# Mutations at the interface between a nanobody and a Rhodocytophaga TolC family protein

The target was a TolC family protein from Rhodocytophaga.

Target sequence: MPPSLKSFINSCLFLCLFIVQACTSDVEETQVLEAAQAYARQNSDIAVNIQAESILEDYARVKVTPKNPGEADEALMYLKKVKGRWEGISLGTGFSPEDYEKLGIPEKIR

Starting nanobody, numbered sequentially along its chain: QVQLVESGGGSVQAGGSLRLSCAASGYTDSIRVMGWFRQAPGKEREGVAALNSGGNPTYYADSVKGRFTVSLDNAKNTVYLQMNSLKPEDTALYYCAAGKRKGLLRLRADDMDYWGQGTQVTVSA

Predicted complex (target, then binder):
């Protein structure tokens, strides 16, 4: 195999890895936001906006704000990936150290 | 009907800790939110901390974040408020309350359906 062809093949492999990584990140954020919307409907009666803030391994944090200002406080939602699916695990305006430990939330994403 | 009975109030010096208990009895299946309010003399009643029926915390007032922890013992139908690093400003009559509506990411007295009689917490300098 000529050296120029071998170098070209390696470059294509790197480019494909970047494309796959970007698509995987967009898909995972979309899955997190879909799960967050479902959890918010189950656990709150107010209309909210949801913004992804962090995804770390099998945990995610999203910001939850009321669509109508003053209707509620700004809140955080934590989600966990269980058997390949994202599920909400908590939604609240604040959490104590004991709350974080009980929920198993990694320190980097608190 | 639901009855709420608070206990665990008392006097403590600043920096101390207290744990309040609220035992719920009666027809509790309809309860979606339980939590704590407080009222100091001459002030409006304010929401302190709350959790949903699954025992997940949903609210803490800014003045208590990091110091207070609300928790649920489902087997006893009892909600606790662990109060650490107490300040004289925490002096108040503390009320347990419960509501039938889902958690609203707010804690307002008008959203609650049942109330306890209150337990006094006094924090001296």
């Amino acid at each position: 195999m000529p050296p120029s062809l071998k170098s070209f093949i390696n470059s294509c492999l790197f480019l494909c890895l970047f494309i796959v990584q970007a698509c995987t990140s967009d898909v995972e954020e979309t899955q997190v936001l879909e799960a967050a919307q479902a959890y918010a409907r189950q656990n709150s009666d107010i209309a909210v906006n949801i913004q992804a803030e962090s995804i770390l391994e099998d945990y995610a944090r999203v910001k939850v704000t009321p669509k109508n200002p003053g209707e509620a406080d700004e809140a955080l939602m934590y989600l966990k990936k269980v058997k390949g699916r994202w599920e909400g695990i908590s939604l609240g305006t604040g959490f104590s150290p004991e709350d974080y430990e009980k929920l198993g939330i990694p320190e980097k994403i608190r | 009907q639901v009855q709420l009975v608070e206990s665990g109030g008392g006097s403590v010096q600043a920096g101390g800790s207290l744990r309040l208990s609220c035992a719920a009895s009666g027809y509790t299946d309809s309860i979606r939110v339980m939590g704590w309010f407080r009222q100091a003399p001459g002030k409006e009643r304010e929401g302190v901390a709350a959790l949903n029926s699954g025992g997940n915390p949903t609210y803490y007032a800014d003045s208590v974040k990091g110091r207070f922890t609300v928790s649920l013992d489902n087997a006893k139908n009892t909600v606790y408020l662990q109060m650490n690093s107490l300040k004289p400003e925490d002096t108040a009559l503390y009320y347990c309350a419960a509501g039938k509506r889902k958690g609203l990411l707010r804690l307002r007295a008008d959203d609650m359906d049942y109330w306890g009689q209150g337990t006094q917490v006094t924090v001296s300098a």

All structures and mutational effects described here were predicted by computation, and none was measured experimentally.

## The CDR2 and CDR3 contacts

The first step introduced p.Asn52Pro into CDR2 of the nanobody and ranked far worse than the starting sequence. Asn52 had only grazed target Asn43, yet the variant could not be placed reliably on the target. So small a contact did not explain the loss. Proline, which restricts the backbone and lacks an amide hydrogen, may have distorted the loop.

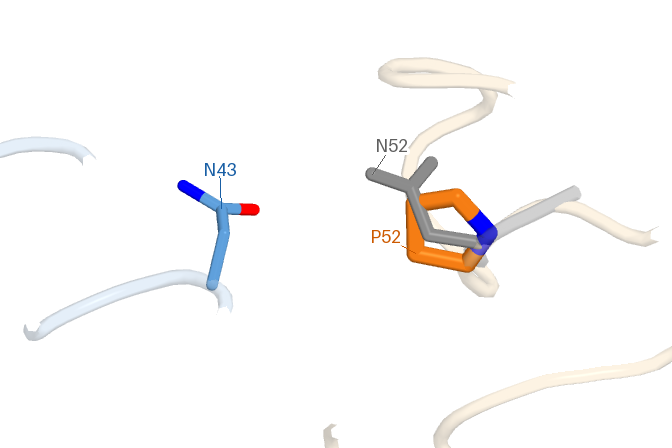
The p.Asn52Pro mutation beside target Asn43, with the old side chain in gray, the new one in orange and target residues in blue. Each close-up shows one of several predicted models, with close polar atoms joined by dashes; some don't hold up in repeat predictions, and the text doesn't count them.

The combination of p.Thr58Ala, p.Lys102Glu and p.Arg108Lys gave a large predicted loss, with no dependable model of the complex. Binder Thr58 had shared a backbone hydrogen bond with target Thr93, and Arg108 had bonded to the backbone of target Gly70. Binder Lys102 had bonded to the backbone of target Arg41 and formed a salt bridge with Asp45. Reversing the charge beside that aspartate was a plausible cause, but the three effects could not be separated.

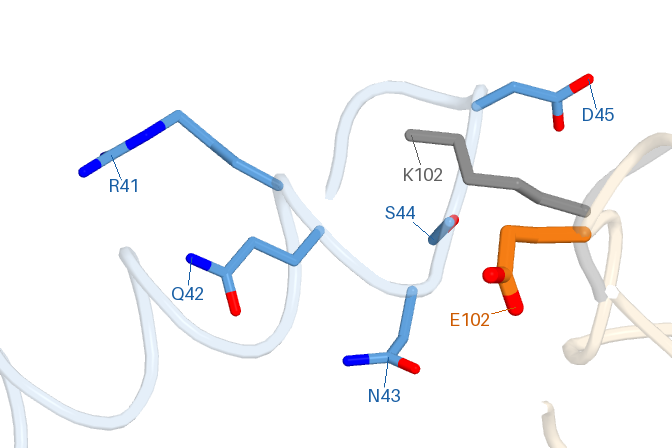
The p.Lys102Glu mutation with target residues Arg41 to Asp45.

In CDR3, p.Leu105Arg was predicted to diminish binding sharply. The leucine had rested against target Ala75 and Leu91 while its backbone paired with that of Asp73. No convincing binding arrangement emerged for arginine, whose long, charged side chain probably suited this largely nonpolar site poorly. The starting sequence remained the working design.

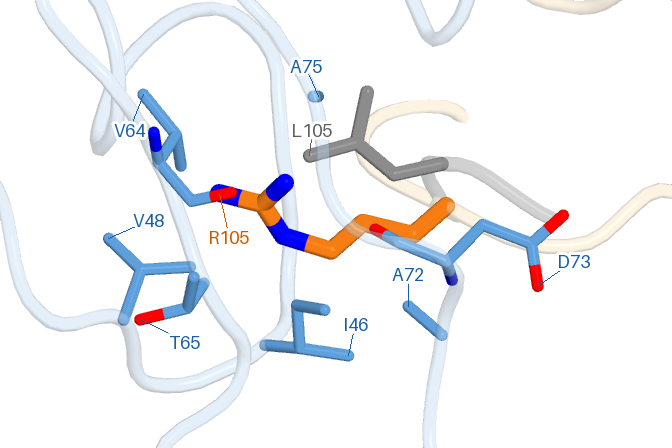
The p.Leu105Arg variant laid onto the earlier design's pose, near target Ile46, Val48, Val64, Asp73 and Ala75.

The CDR2 mutation p.Pro57Ser ranked better and became the working design. Proline had lain against target Asp99, whereas serine hydrogen-bonded to target Tyr39 and to the backbone of Leu91, which it also packed against. Its neighbors in the binder gained hydrogen bonds too: Asn56 to target Ser90, Thr58 to Gly94 and Tyr59 to Asp73. Binder Leu105 lost its contact with target Ala75. The spread of new bonds suggested that removing proline let the loop settle along the target strand containing Ser90 and Leu91.

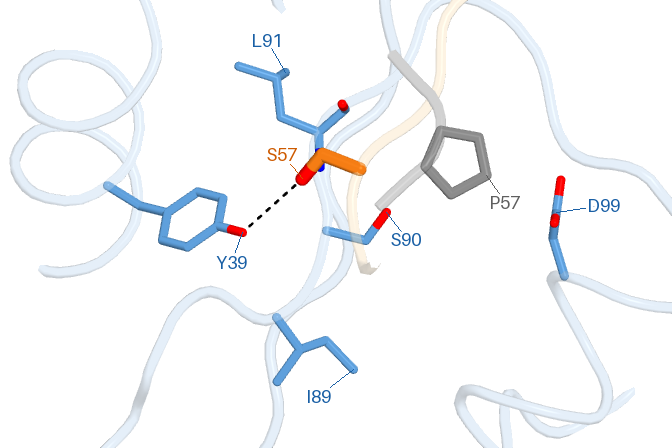
The p.Pro57Ser mutation with target Tyr39, Ile89, Ser90, Leu91 and Asp99.

With p.Ser57Tyr, predicted affinity was lower than for the working design. The ring packed against target Leu91 and Gly92, but both hydrogen bonds of the serine disappeared. Binder Asn56 exchanged its bond to target Ile89 for backbone bonds to Tyr39 and Leu91, and binder Lys102 lost its salt bridge with target Asp45. The bulky ring seemed to have shifted the nanobody, so serine was retained.

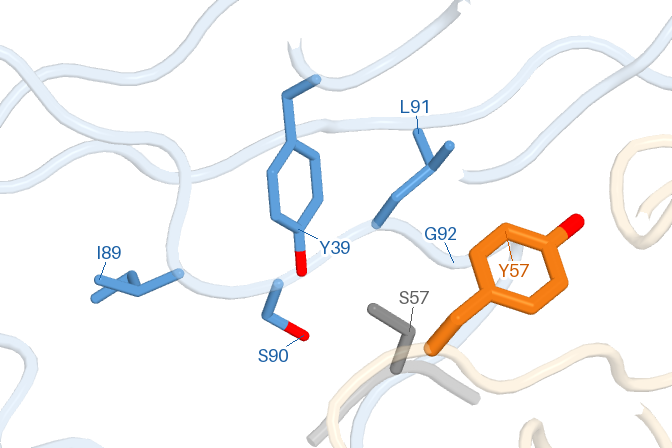
The p.Ser57Tyr mutation with target Tyr39 and residues Ile89 to Gly92.

The next step, p.Leu105Gly, was computed to be highly unfavorable and left the position of the nanobody uncertain. In the working design, Leu105 touched target Ser44, Ile46, Val64 and Leu91. Glycine removed the whole side chain and probably also loosened the stretch of backbone that paired with target Asp73.

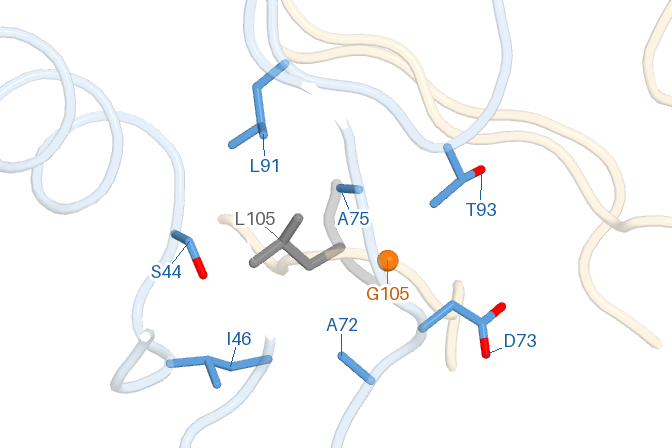
The p.Leu105Gly mutation with target Ser44, Ile46, Asp73 and Leu91.

A predicted loss followed p.Asn56Leu. The asparagine had hydrogen-bonded to target Tyr39 and to the backbone of Ile89. Leucine preserved the bond from the binder backbone to target Ser90 and packed against target Leu103, but its side chain could form no hydrogen bonds. The new hydrophobic contact apparently did not compensate, and asparagine stayed.

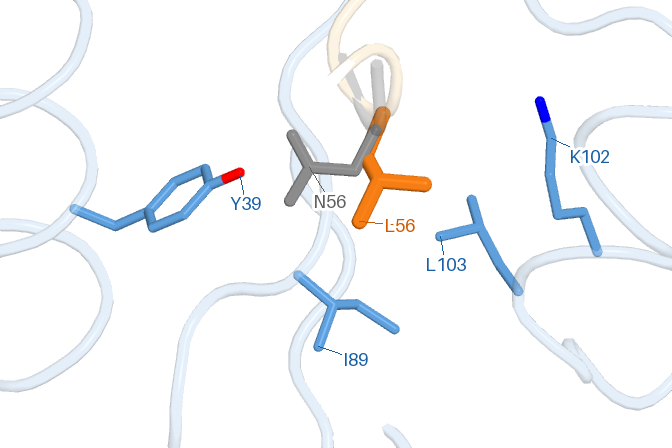
The p.Asn56Leu mutation with target Tyr39, Ile89, Lys102 and Leu103.

The CDR3 mutation p.Gly103Thr was predicted to boost binding and was carried forward. Neither residue made a persistent contact with the target at this stage, so the contacts did not explain the gain. Replacing a flexible glycine may have steadied the loop between binder Lys102 and Leu105.

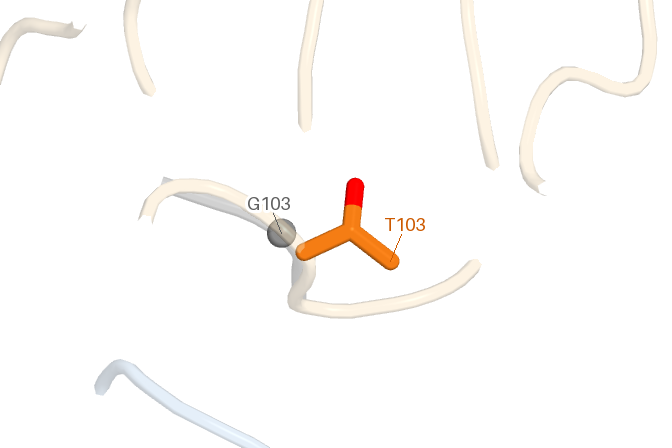
The p.Gly103Thr mutation, with no target residue close enough to be drawn.

## Residues facing the target strand around Leu91

Introduced together, p.Ser57Pro, p.Thr58Phe and p.Ala109Glu ranked far worse, and no reliable complex was obtained. Binder Ser57 had bonded to the backbone of target Leu91 and Thr58 to those of Thr93 and Gly94, while Ala109 had no lasting contact. Restoring proline undid an earlier gain and may have contributed, although this step could not assign the loss to any one mutation.

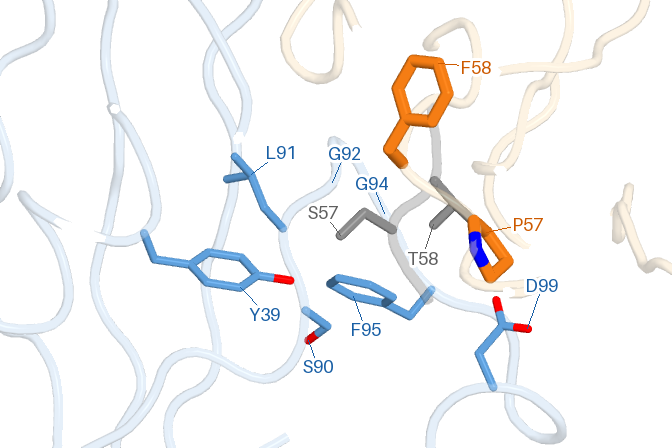
The p.Thr58Phe and p.Ser57Pro mutations with target Tyr39, Leu91, Gly94, Phe95 and Asp99.

For p.Gly54Ser with p.Ser57Pro and p.Leu105Val, predicted affinity was much lower, and the pose was again unresolved. Binder Gly54 had not engaged the target steadily, but Ser57 and Leu105 had both packed against target Leu91. The return of proline and the shorter, β-branched valine might each have disturbed that shared site. Neither was isolated here, and all three mutations were discarded.

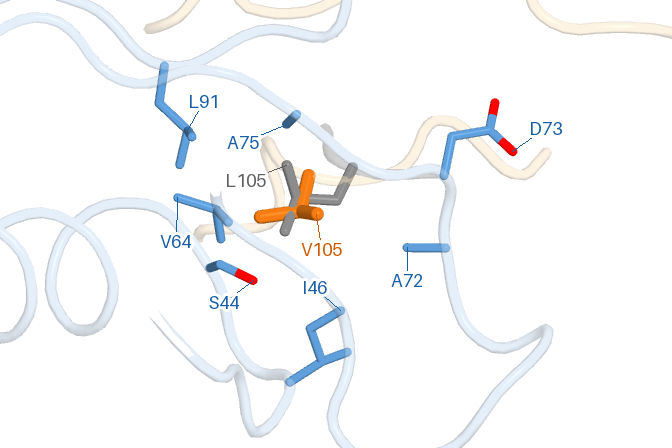
The p.Leu105Val mutation with target Ile46, Val64, Asp73 and Leu91.

On its own, p.Thr58Phe produced a large predicted gain and entered the working design. Phenylalanine kept the backbone pairing with target Thr93, added another with Leu91, and packed against Phe95 and Asp99. The threonine's bond to target Gly94 was lost, as was the contact of binder Lys102 with target Gln42, while framework Thr69 gained a bond to target Ser96. The ring probably covered surface beside Phe95 that threonine was too small to reach, with the backbone bonds holding it in register. The earlier loss with phenylalanine therefore seemed to have come from the accompanying mutations.

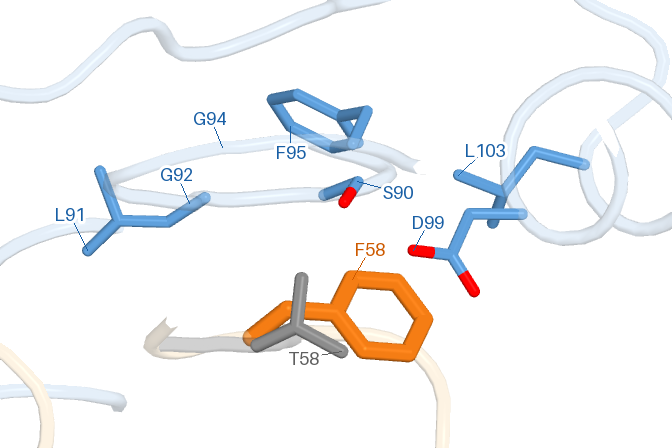
The p.Thr58Phe mutation with target Leu91, Gly92, Phe95, Asp99 and Leu103.

Predicted affinity was essentially unchanged by p.Leu105Gln, which was not adopted. Glutamine gave up the packing against target Ser44, Ile46 and Leu91, but hydrogen-bonded to Ser44 and maintained the backbone pairing with Asp73. Elsewhere, binder Asn56 and Lys102 gained bonds while Arg32 and Tyr59 each lost one. Set beside arginine and glycine, which had been tried in earlier backgrounds, this suggested that the site needed an uncharged side chain of roughly leucine's size, though not necessarily a hydrophobic one.

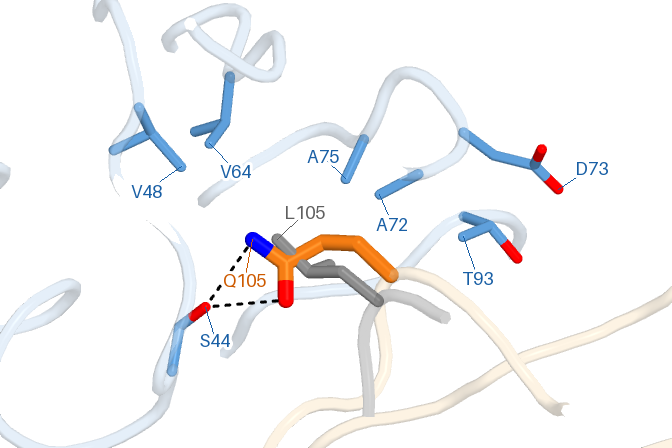
The p.Leu105Gln mutation with target Ser44, Val48, Val64 and Asp73.

## CDR1 and the surroundings of target Tyr39 and Thr93

The CDR1 mutation p.Ser30Gly ranked about level with the working design and was set aside. Neither serine nor glycine contacted the target consistently, as would be expected of a position outside the binding surface.

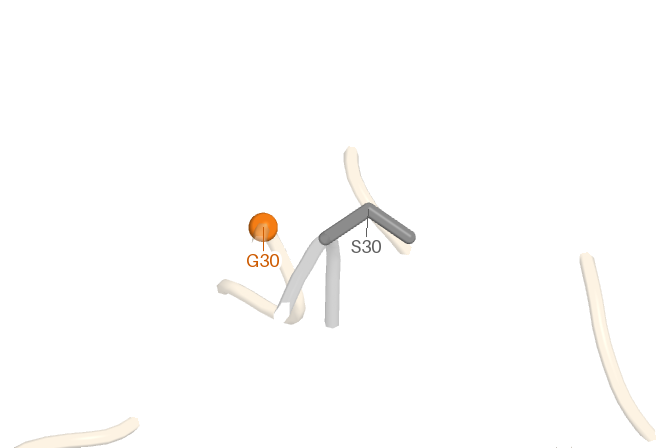
The p.Ser30Gly mutation, with no target residue near enough to be shown.

In CDR2, p.Tyr59Met was predicted to diminish binding greatly. Tyrosine had hydrogen-bonded to target Asp73 and packed against Thr93, whereas methionine made only glancing contact with either. Binder Leu104 gained contacts with target Asn43, but three other hydrogen bonds vanished: binder Arg32 to target Gln42, Tyr60 to Asp99 and Thr69 to Ser96. A flat, rigid ring against Thr93 may have supported the neighboring framework contacts in a way that a flexible chain could not. Tyrosine was kept.

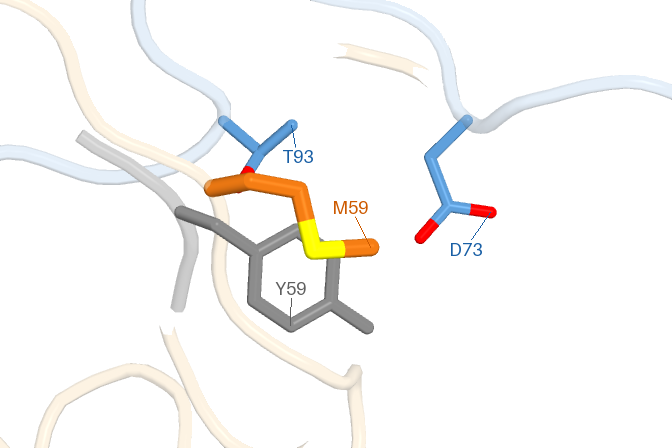
The p.Tyr59Met mutation with target Asp73 and Thr93.

The set of p.Asn52Leu, p.Ser57Ile and p.Leu105Gln was computed to be unfavorable and was dropped. Binder Leu52 lost the asparagine's hydrogen bond to target Asn43. Ile57 packed against target Tyr39, Asn43 and Leu91 but formed neither of the serine's bonds, and Gln105 retained the Asp73 backbone pairing and contact with Ile46. Binder Arg32 and Lys102 also lost bonds to the target backbone at Gln42 and Arg41, respectively. Because p.Leu105Gln alone had been neutral, the two hydrophobic replacements in this polar corner were the likelier cause, though their shares were unknown.

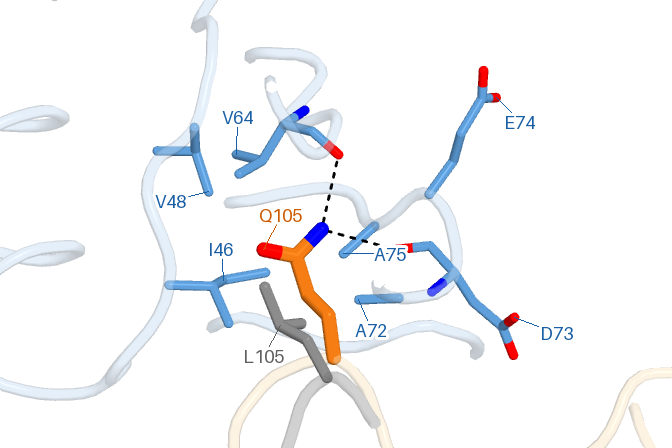
The p.Leu105Gln mutation with target Ile46, Val48, Val64 and Asp73.

The step to p.Ser57Gly brought neither a predicted gain nor a loss, and serine remained. Glycine only brushed target Ser90 and Leu91, without the serine's two hydrogen bonds. However, binder Asn56 picked up a bond to target Tyr39, and Tyr60 packed against target Phe95. The serine side chain thus appeared dispensable, and its original advantage may have owed more to freeing the backbone from proline than to its hydroxyl group.

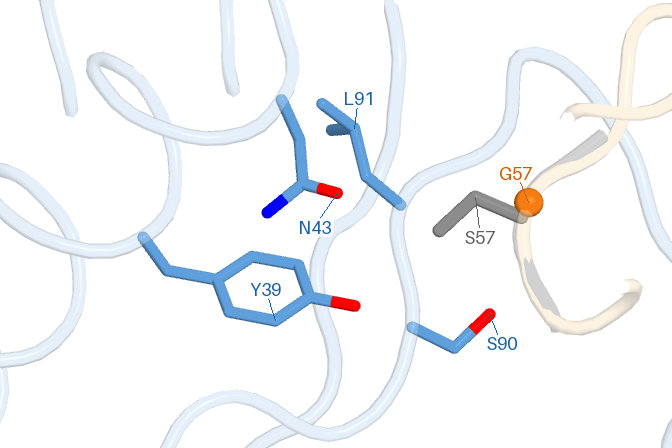
The p.Ser57Gly mutation with target Tyr39, Asn43, Ser90 and Leu91.

With p.Asn56Glu, the ranking scarcely moved, so the working design was unchanged. Glutamate lost the bond to the backbone of target Ile89 but formed one to Tyr39, and the bond from the binder backbone to target Ser90 persisted. Unlike leucine, it could replace one polar contact with another, which probably explained why it was tolerated.

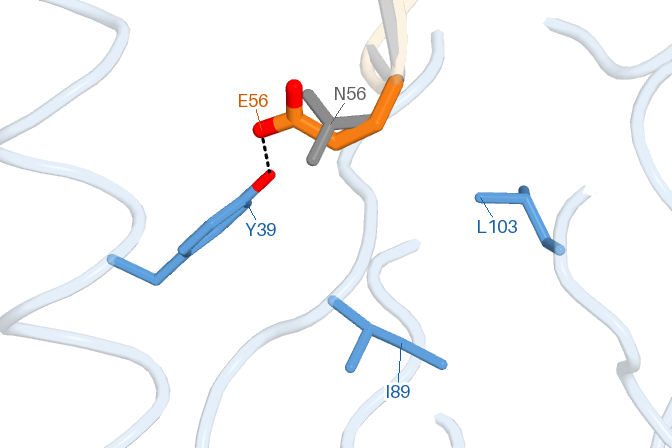
The p.Asn56Glu mutation with target Tyr39, Ile89 and Leu103.

Predicted affinity was higher with p.Ser57Asn, p.Tyr59His and p.Leu104Val, and all three joined the working design. Asn57 preserved the serine's contacts, added a hydrogen bond to target Asn43 and packed against Tyr39. His59 lost the bond to target Asp73 but kept a ring against Thr93, while Val104, like the leucine before it, touched the target only lightly. Binder Asn56 and Thr103 gained bonds to target Tyr39 and Ser44, respectively, although binder Arg32 lost its bond to target Gln42. The richer polar network offered a plausible explanation, but no single mutation could be credited. The tolerance of histidine also suggested that the ring at position 59 mattered more than the bond to Asp73.

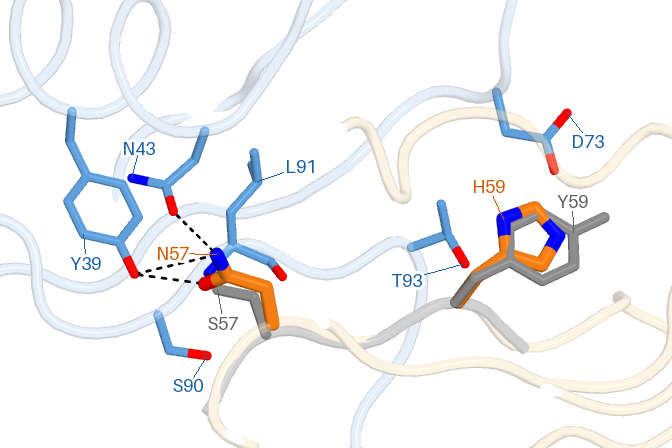
The p.Ser57Asn and p.Tyr59His mutations with target Tyr39, Asn43, Asp73, Leu91 and Thr93.

The mutation p.Asn56Tyr was computed to be neutral and was not taken up. Tyrosine exchanged the hydrogen bonds to target Tyr39 and Ile89 for packing against Tyr39, while the backbone bond to Ser90 held. Asparagine, glutamate and tyrosine could all engage Tyr39, whereas leucine had not, which may have accounted for the pattern at this position.

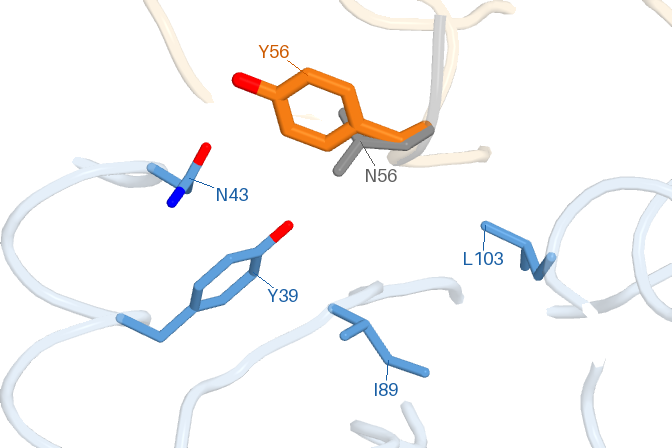
The p.Asn56Tyr mutation with target Tyr39, Asn43, Ile89 and Leu103.

## The complete interface

The best design ranked far better than the starting nanobody and had a confidently predicted interface. It differed from the start by p.Pro57Asn, p.Thr58Phe, p.Tyr59His, p.Gly103Thr and p.Leu104Val.

Final sequence: QVQLVESGGGSVQAGGSLRLSCAASGYTDSIRVMGWFRQAPGKEREGVAALNSGGNNFHYADSVKGRFTVSLDNAKNTVYLQMNSLKPEDTALYYCAAGKRKTVLRLRADDMDYWGQGTQVTVSA

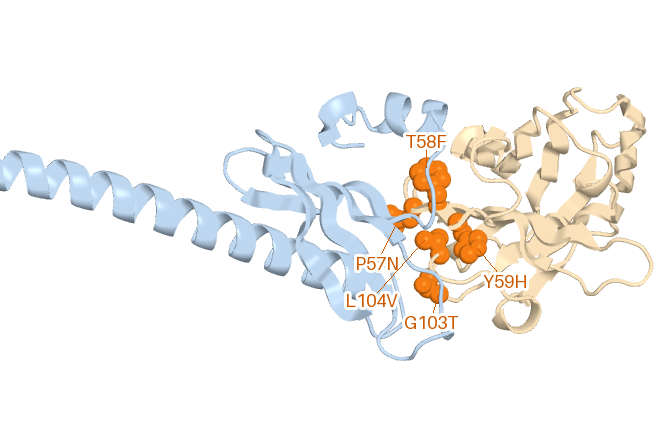
The whole final complex, with the target in pale blue, the binder in pale orange and the side chains that differ from the start as orange spheres.

The predictions favored a binder whose CDR2 ran along target residues Ile89 to Thr93 and hydrogen-bonded to them through its backbone. The clearest single gain came from phenylalanine at binder position 58, against target Phe95 and Asp99. Position 59 was best served by a ring, tyrosine or histidine, over target Thr93. Position 57 suited a small or compact polar residue, and position 56 accepted several side chains able to reach target Tyr39. Framework Tyr60, Lys65 and Thr69, which were never varied, extended this surface over target Thr93 to Asp99.

In CDR3, the models favored leucine or glutamine at position 105, with its backbone paired to target Asp73, and threonine over glycine at position 103, where it ultimately contacted target Ser44 and Ile46. Basic residues met the target's acidic loops: binder Arg101 and Lys102 lay at Asp45, and Arg106 and Arg108 at Glu71, although none was tested individually. The predictions argued against proline at binder positions 52 and 57, leucine at 56, tyrosine at 57, methionine at 59, and arginine or glycine at 105. On the weaker evidence of combined mutations, they also discouraged an acidic residue at 102 and paired hydrophobic replacements at 52 and 57.